The target is a bacterial transcription activator effector binding domain-containing protein from Planococcaceae.

Target sequence: MPAHKSVTIRALVTRHTGIFQDYATIVPEKARSFMEKLQDTDYQAHVEVALFEPKSGIDHEEGHFYVGVLVSHQPPHPPAGMEYIEITRDYAFARGTTEEIGTLHEKLTNWMLDENLQFDLSGYIVEMYFPTETAEEVEIYLPVKTN

Starting minibinder sequence: MSEIELNNELILELIKLLLKSGEKKMKVQIGDYTIRLFKFEDDDGITFVTIIEKKGGRPYLVPASEFLDEEEEEQ

Here is the predicted structure of the unmutated complex.
Amino acid sequence: MPAHKSVTIRALVTRHTGIFQDYATIVPEKARSFMEKLQDTDYQAHVEVALFEPKSGIDHEEGHFYVGVLVSHQPPHPPAGMEYIEITRDYAFARGTTEEIGTLHEKLTNWMLDENLQFDLSGYIVEMYFPTETAEEVEIYLPVKTN
Amino acid sequence: MSEIELNNELILELIKLLLKSGEKKMKVQIGDYTIRLFKFEDDDGITFVTIIEKKGGRPYLVPASEFLDEEEEEQ
Repeated sequence: MPAHKSVTIRALVTRHTGIFQDYATIVPEKARSFMEKLQDTDYQAHVEVALFEPKSGIDHEEGHFYVGVLVSHQPPHPPAGMEYIEITRDYAFARGTTEEIGTLHEKLTNWMLDENLQFDLSGYIVEMYFPTETAEEVEIYLPVKTN
Repeated sequence: MSEIELNNELILELIKLLLKSGEKKMKVQIGDYTIRLFKFEDDDGITFVTIIEKKGGRPYLVPASEFLDEEEEEQ
């Protein structure tokens, strides 16, 4: 069920750039590399996260993104090559299965239209990946303008 | 390959169609792609959110304010 609330996201991540059309390939690759590096640390993480700069116009072909894991608090010293980010913002969000992520994006965006919520191009699009016993689930967070 | 590659020109033409239609959203099947467009309007202008899903691939979200140029809307 879609919802709208203020959310604080705390994550340990690495920053990357790429052409938006290539994200389906490069984002999983960078996430896999992040998790390999994380295995050399003391961190125990269960929820992977990706944060995406929105494409702000037709000529904006390359953006930046982050891959990493959610953390409960700011680490005193992020591991080498990693950084801590903390974002507090109004979000519209919904949860579903990763296999149906396209339908989930559509459902959430439709819900934003119906609720008269405006997309905030200054915020990151966030996807959180939750392993379950049966399937990987995803939560999608779309940034919403505050009035 | 008979694939239609998504490019800026194609997305722009779909945005123009949505604008002319007066609708808030549209869904188009082009080759292996399902493209959904949504039009958001506020006092800052118009933002288009584009969801692109290739058959067998992961969808990606491409929000863009393709027509922030107010001169085109005044015609």

All structures and effects described here come from computation, and none was measured in an experiment.

The first mutant carries F40->V, in the binder's second strand, where F40 rests against the target's T109, M112 and L113. Computed for F40->V: weaker binding to the target. The mutant cannot be placed with confidence, so its contacts are unknown, but valine is probably too short to cover this largely hydrophobic patch. The starting design remains the template, the best design so far and the one we mutate next.

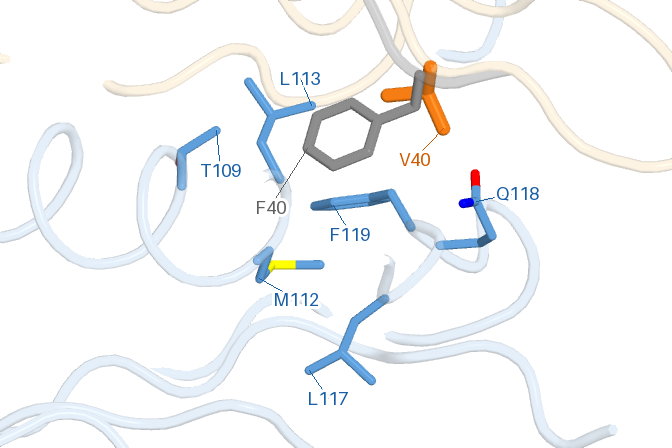
F40->V laid onto the starting pose near target T109, M112 and L113, with the old side chain gray, the new one orange and target residues blue. Only one of the repeated predictions is pictured each time, with dashes for its possible hydrogen bonds; the description keeps to bonds found in a majority of the models.

P63->F replaces a proline in the fourth strand that touches the target's P54, F119 and I125. This mutation may render the binder far more potent at binding the target. F63 keeps those partners, adds target K55 and L121, and makes backbone hydrogen bonds with target K55 and G57. The ring likely fills the hydrophobic site better, and replacing proline also frees a backbone NH for hydrogen bonding. Elsewhere, binder K27 gains a salt bridge to target E106. This mutant becomes the template.

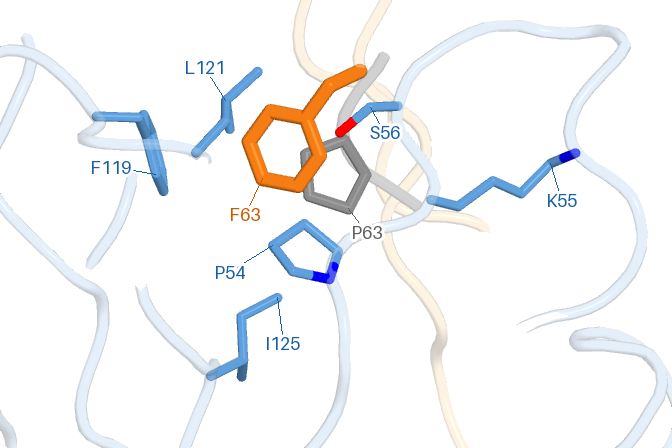
P63->F among target P54, K55, F119, L121 and I125.

On the same strand, L61 lies against the target's H105 and I125. Change: L61->T. Predicted effect on the binder's hold on the target: much looser. The binder shifts, and T61 meets target Y23 instead. A short, polar side chain seems a poor substitute for leucine's nonpolar bulk, so the template keeps L61.

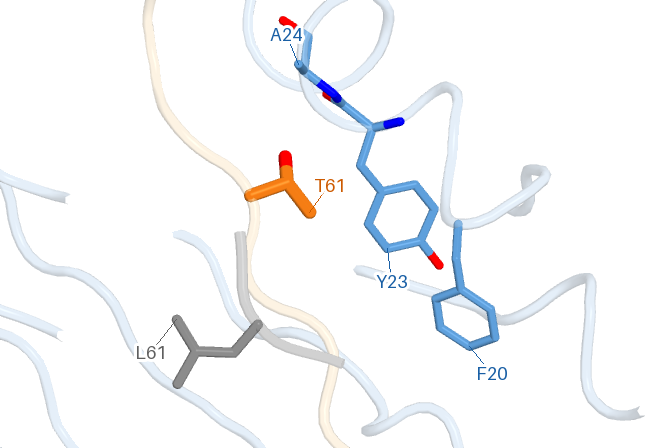
L61->T near target F20, Y23 and A24, with the old binder laid onto the new pose.

V49->A and E53->K come together in the third strand, where V49 contacts target F119 and E53 only grazes target G102. Here's the deal with this mutant: it is predicted to bind much worse. A49 merely brushes target T109, K53 finds no lasting partner, and the binder's I11 and L12 leave target I58. Lost packing at position 49 is a plausible cause, though the charge reversal may contribute. Neither mutation is kept.

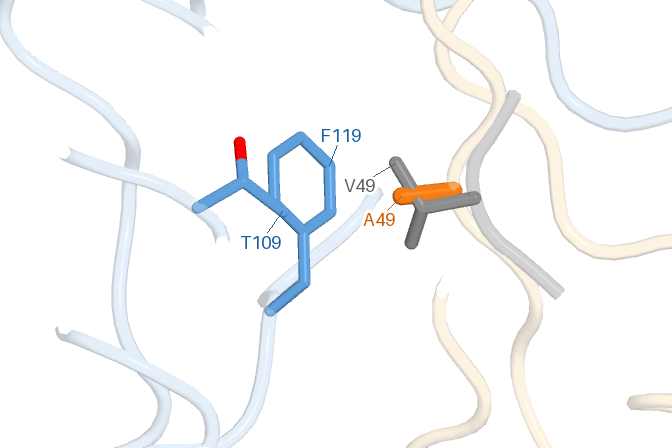
V49->A beside target T109 and F119.

Y60->E alters a fourth-strand tyrosine that leans on target Q21 and hydrogen-bonds to it. The computed result is essentially unaltered binding. E60 forms a salt bridge with target K55, perhaps trading one useful contact for another. The bridge from binder K27 to target E106 also disappears, which suggests it is dispensable. The template stays.

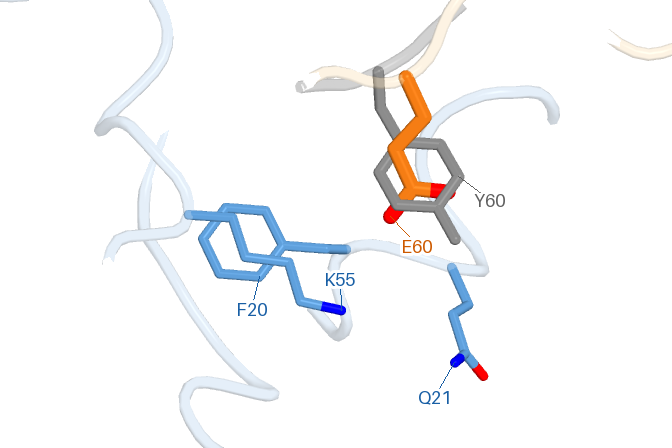
Y60->E near target F20, Q21 and K55.

The next mutant pairs F63->P with S65->P. F63 occupies the site around target F119, L121 and I125, while S65, in the loop beyond, has no stable contact. Relative to the template, the pair may leave the binder far less potent. P65 reaches target G57 and L121, but P63 loses target P54, I125 and the backbone hydrogen bonds. This mirrors the earlier gain from phenylalanine, so the reversal probably explains much of the drop. Both prolines are discarded.

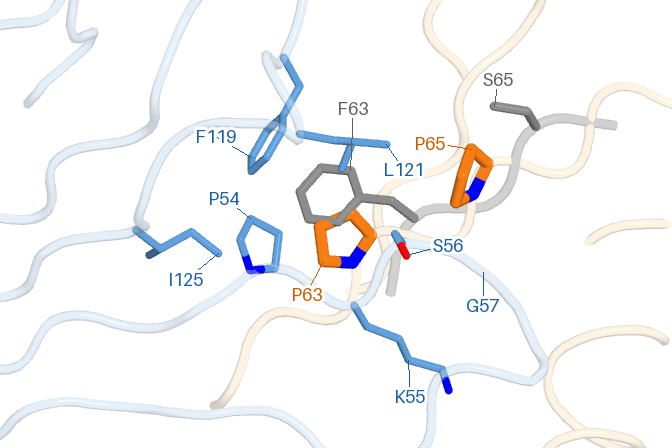
F63->P and S65->P near target P54, K55, G57, F119 and L121.

R36, in the second strand, forms a salt bridge with target E106, and V49 sits against target F119. Change: R36->K with V49->L. Expected effect on the binder's hold: much looser. K36 preserves the bridge, whereas L49 contacts target T109 in place of F119. Suspicion falls on the leucine, which is longer than valine and less suited to a strand, although the pair does not isolate it. The template is retained.

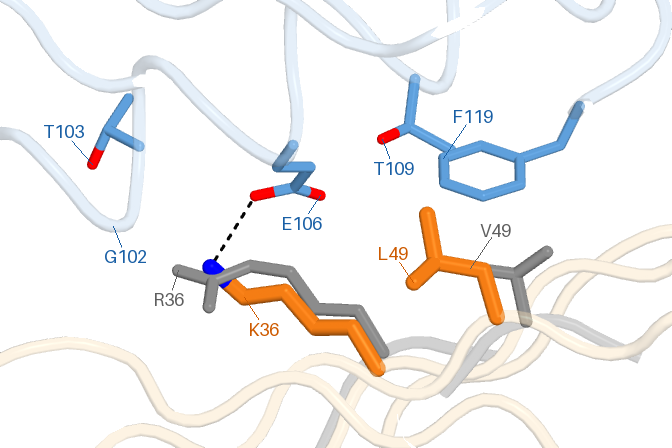
R36->K and V49->L near target E106, T109 and F119.

V62->A and F63->M change neighbors in the fourth strand. V62 touches target K55, and F63 supplies both hydrophobic packing and backbone hydrogen bonds. This mutant is predicted to bind the target much worse. The binder moves, leaving A62 just within reach of target F20 and Y23. M63 contacts target F119, I125 and L142 but lacks the hydrogen bonds. A flexible methionine may anchor the strand less well than a ring, and the smaller A62 could add to the loss. Neither is carried forward.

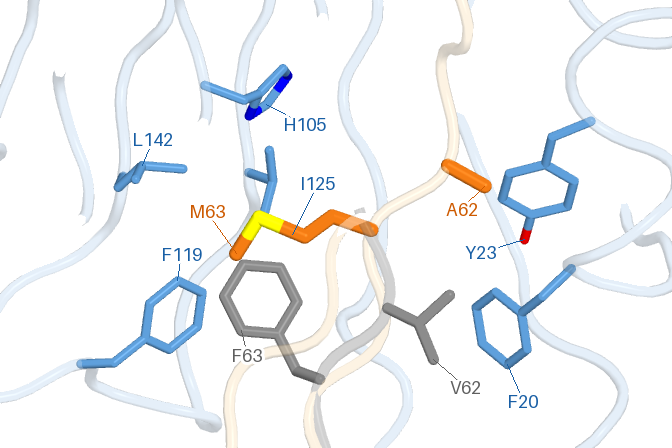
V62->A and F63->M near target F20, Y23, F119, I125 and L142, with the old binder laid onto the new pose.

F38, in the second strand, covers the target's E106, T109 and N110, while Y60 engages target Q21. Computed for F38->L with Y60->W: much weaker binding. L38 contacts target T109, N110 and L113, and W60 stays against Q21 without the hydrogen bond. The pose shifts, and binder R58 loses its salt bridge to target E127. Either the loss of a flat ring at 38 or the extra bulk at 60 could be responsible. The template is unchanged.

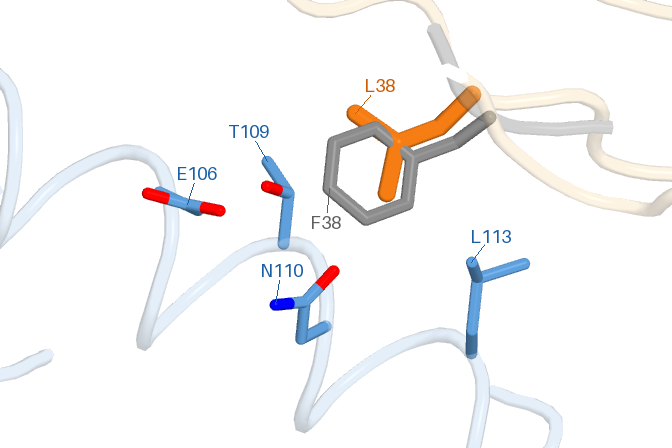
F38->L beside target E106, T109, N110 and L113.

I51->L and F63->K alter a third-strand contact with target H105 and the ring beside target F119. Together they may make the binder far less potent than the template. L51 still touches H105 and adds target E106. K63 retains a backbone hydrogen bond to target K55 but none of the packing. A charged side chain in this hydrophobic site is the likelier culprit, and the mutant is set aside.

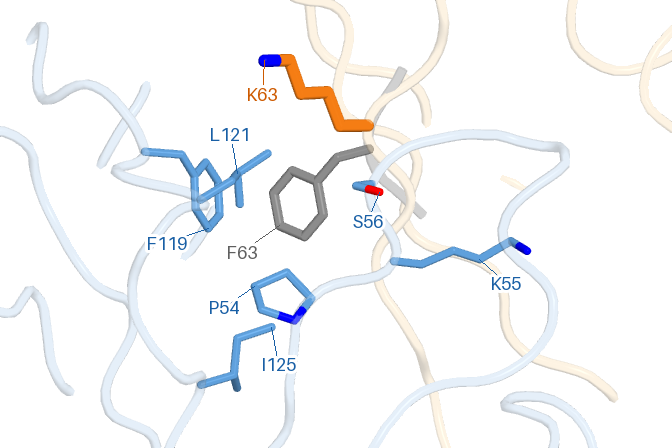
F63->K near target P54, K55, F119, L121 and I125.

Binder E53 only skims target G102, and binder G57, in the following loop, only skims target A24. Change: E53->W with G57->Q. Predicted effect on the binder's hold: tighter. W53 lies across the target's G102, T103 and E106, while Q57 makes only glancing contacts. The binder's loop also engages target E99, through K55 and the backbone of G56. Glycine's lack of a side chain plausibly leaves room for tryptophan on the target helix, and removing E53 may ease repulsion from nearby glutamates, but credit belongs to the pair. This mutant becomes the template.

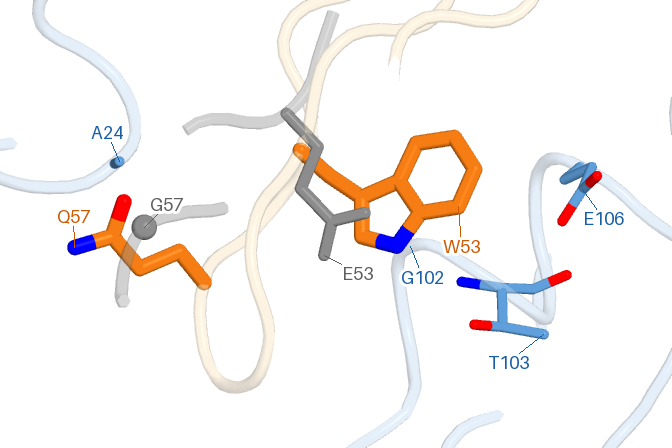
E53->W and G57->Q near target A24, G102, T103 and E106.

E41->L changes a second-strand residue whose backbone hydrogen-bonds to target Q118. Here's the deal with E41->L: modelled binding is about the same. L41 scarcely reaches Q118, and the binder's D42 and D44 lose their salt bridges to target K145. These polar contacts apparently contribute little overall. The template keeps E41.

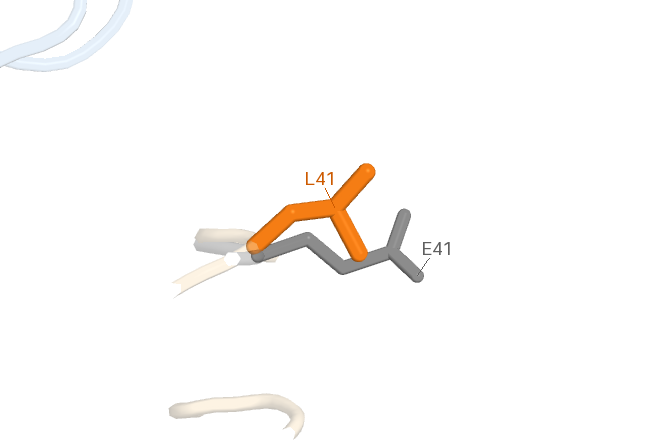
E41->L, with no target residue close enough to be drawn.

I51->L now comes alone, in a template where I51 contacts target H105 and T109. Computed for I51->L: practically unaltered binding. L51 holds on to H105 and lets go of T109. Either aliphatic shape seems acceptable, which further implicates F63->K in the earlier double mutant, although the template has changed since. I51 stays.

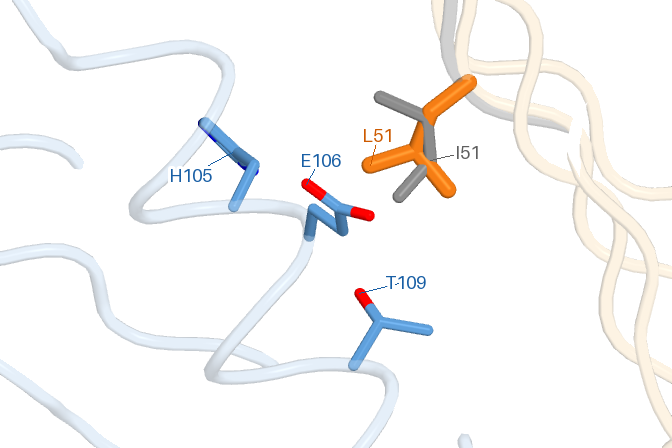
I51->L beside target H105, E106 and T109.

R36->A removes the arginine that pairs with target E106. The mutation may leave the binder about as potent as the template. A36 still touches E106 without a salt bridge, and binder K27 now packs against that glutamate, possibly compensating. Such tolerance points again to V49->L as the trouble in the mutant that also carried R36->K. The template stands.

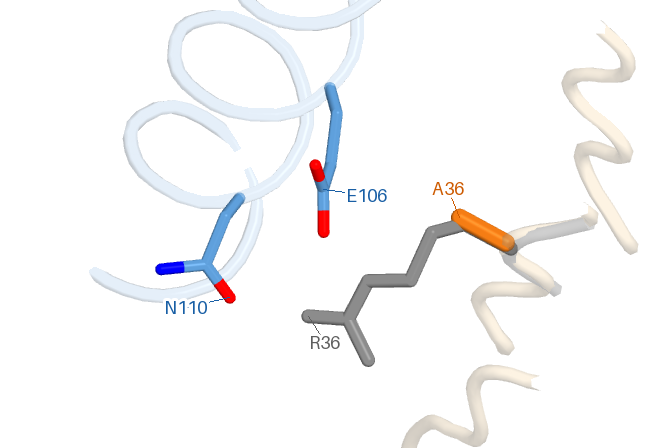
R36->A near target E106 and N110.

R58, in the loop before the fourth strand, rests on target F52 and forms a salt bridge with target E127. Change: R58->K. Expected effect on the binder's hold: neither tighter nor looser. K58 keeps both interactions and adds target A24, presumably because lysine also offers a long nonpolar stem with a positive tip. R58 is retained.

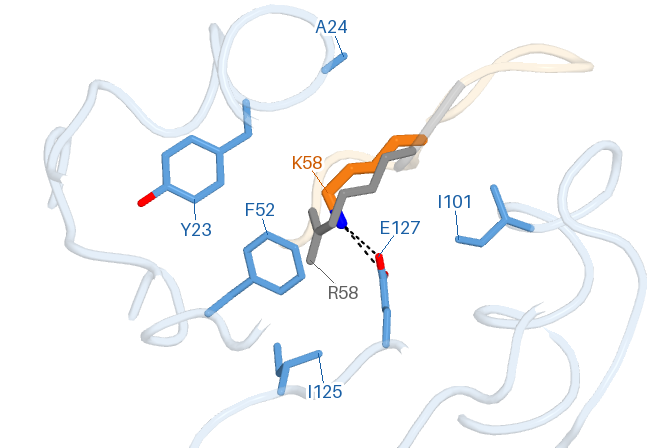
R58->K near target A24, F52 and E127.

F40->V returns, this time with S65->D. F40 now spans the target's T109, M112, L113, Q118 and F119, whereas S65 is only marginally in touch with target L121. The prediction is that this mutant binds worse. V40 reaches only L113, D65 has no consistent partner, and binder E41 loses its hydrogen bond to Q118. Since F40->V also fared worse alone, the missing ring is the probable cause. Both mutations are dropped.

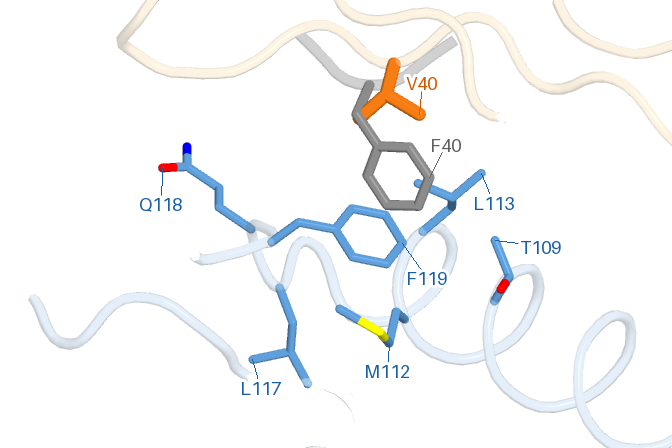
F40->V near target T109, M112, L113, Q118 and F119.

F40->Y adds a hydroxyl to that same ring, while R58->L replaces the partner of target F52 and E127. Computed for the pair: much weaker binding. Y40 hydrogen-bonds to the backbone of target T109 but gives up M112 and F119. L58 touches target T98, and the salt bridge is gone. The hydroxyl may displace the ring, the lost charge may matter, or both. The template remains as it is.

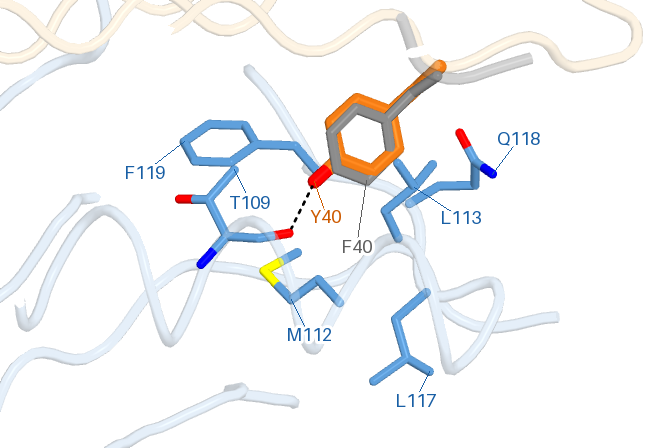
F40->Y near target T109, M112, L113, Q118 and F119.

Binder L12, in the first helix, contacts target I58, and binder K55, in a loop, touches target E99 and forms a salt bridge with E100. L12->A with K55->F may render the binder about equally potent. A12 hardly reaches I58, and F55 stays on E99 without the bridge. Binder V62 picks up target I58, perhaps offsetting the smaller alanine. Neither original side chain looks essential, but the template keeps both.

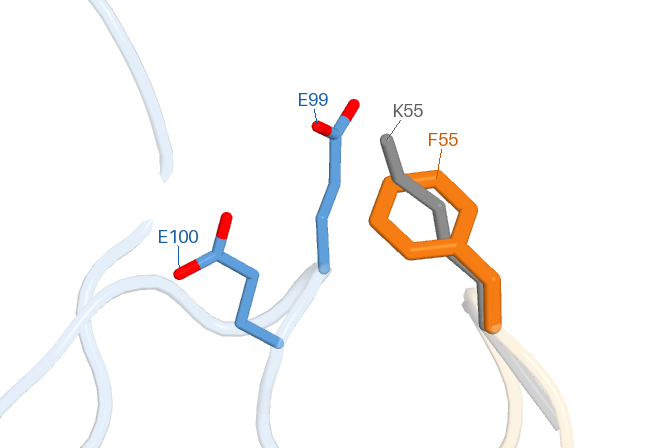
K55->F beside target E99 and E100.

In this template, Y60 lies against the target's F20, Q21 and K55. Change: Y60->F. Predicted effect on the binder's hold: about the same. F60 keeps the same partners, so the hydroxyl appears unnecessary, in keeping with the earlier tolerance for glutamate here. The template is not replaced.

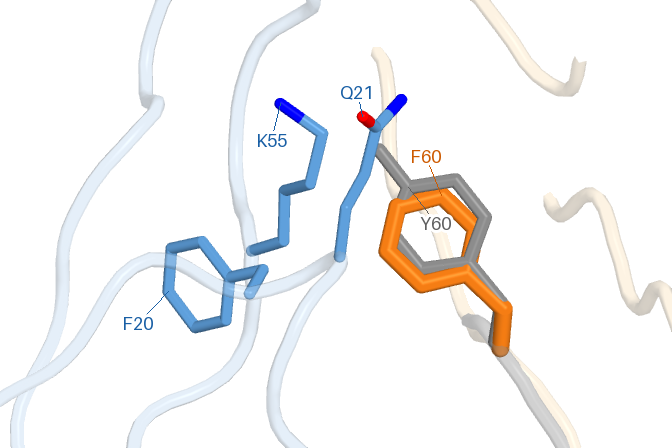
Y60->F near target F20, Q21 and K55.

The best design overall carries P63->F, E53->W and G57->Q. Its interface is modelled with confidence, and it is predicted to bind far better than the starting design.

Final sequence: MSEIELNNELILELIKLLLKSGEKKMKVQIGDYTIRLFKFEDDDGITFVTIIWKKGQRPYLVFASEFLDEEEEEQ

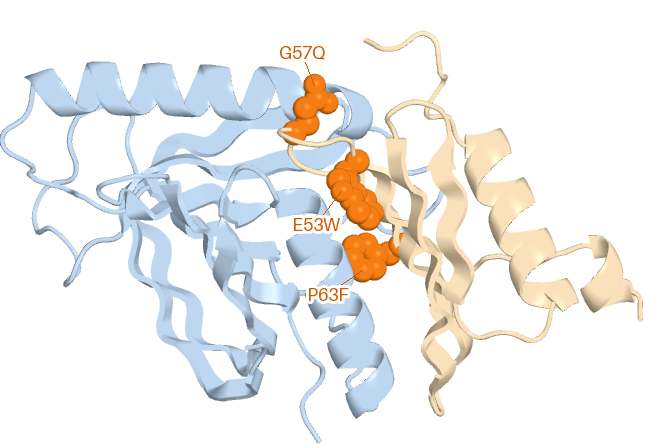
The final complex, with the target pale blue, the binder pale orange and the side chains that differ from the start as orange spheres.

The predictions favor a binder whose strands present well-fitted hydrophobic side chains around the target's F119 and the helix bearing T109. Position 63 does best with phenylalanine, packed among target P54, F119, L121 and I125, with its backbone free to hydrogen-bond to the target's loop. Position 40 favors phenylalanine against target M112 and L113, and position 61 prefers leucine to threonine. Tryptophan at 53, over target G102, is favored together with glutamine at 57. Evidence from double mutants also argues, less firmly, for keeping valine at 49, phenylalanine at 38 and a positive charge at 58 facing target E127.

There is more freedom at binder positions 12, 36, 41, 51, 55 and 60, and several salt bridges can go with little predicted cost. What the predictions discourage is shrinking the hydrophobic anchors, putting polar or charged groups in their place, or returning proline to position 63.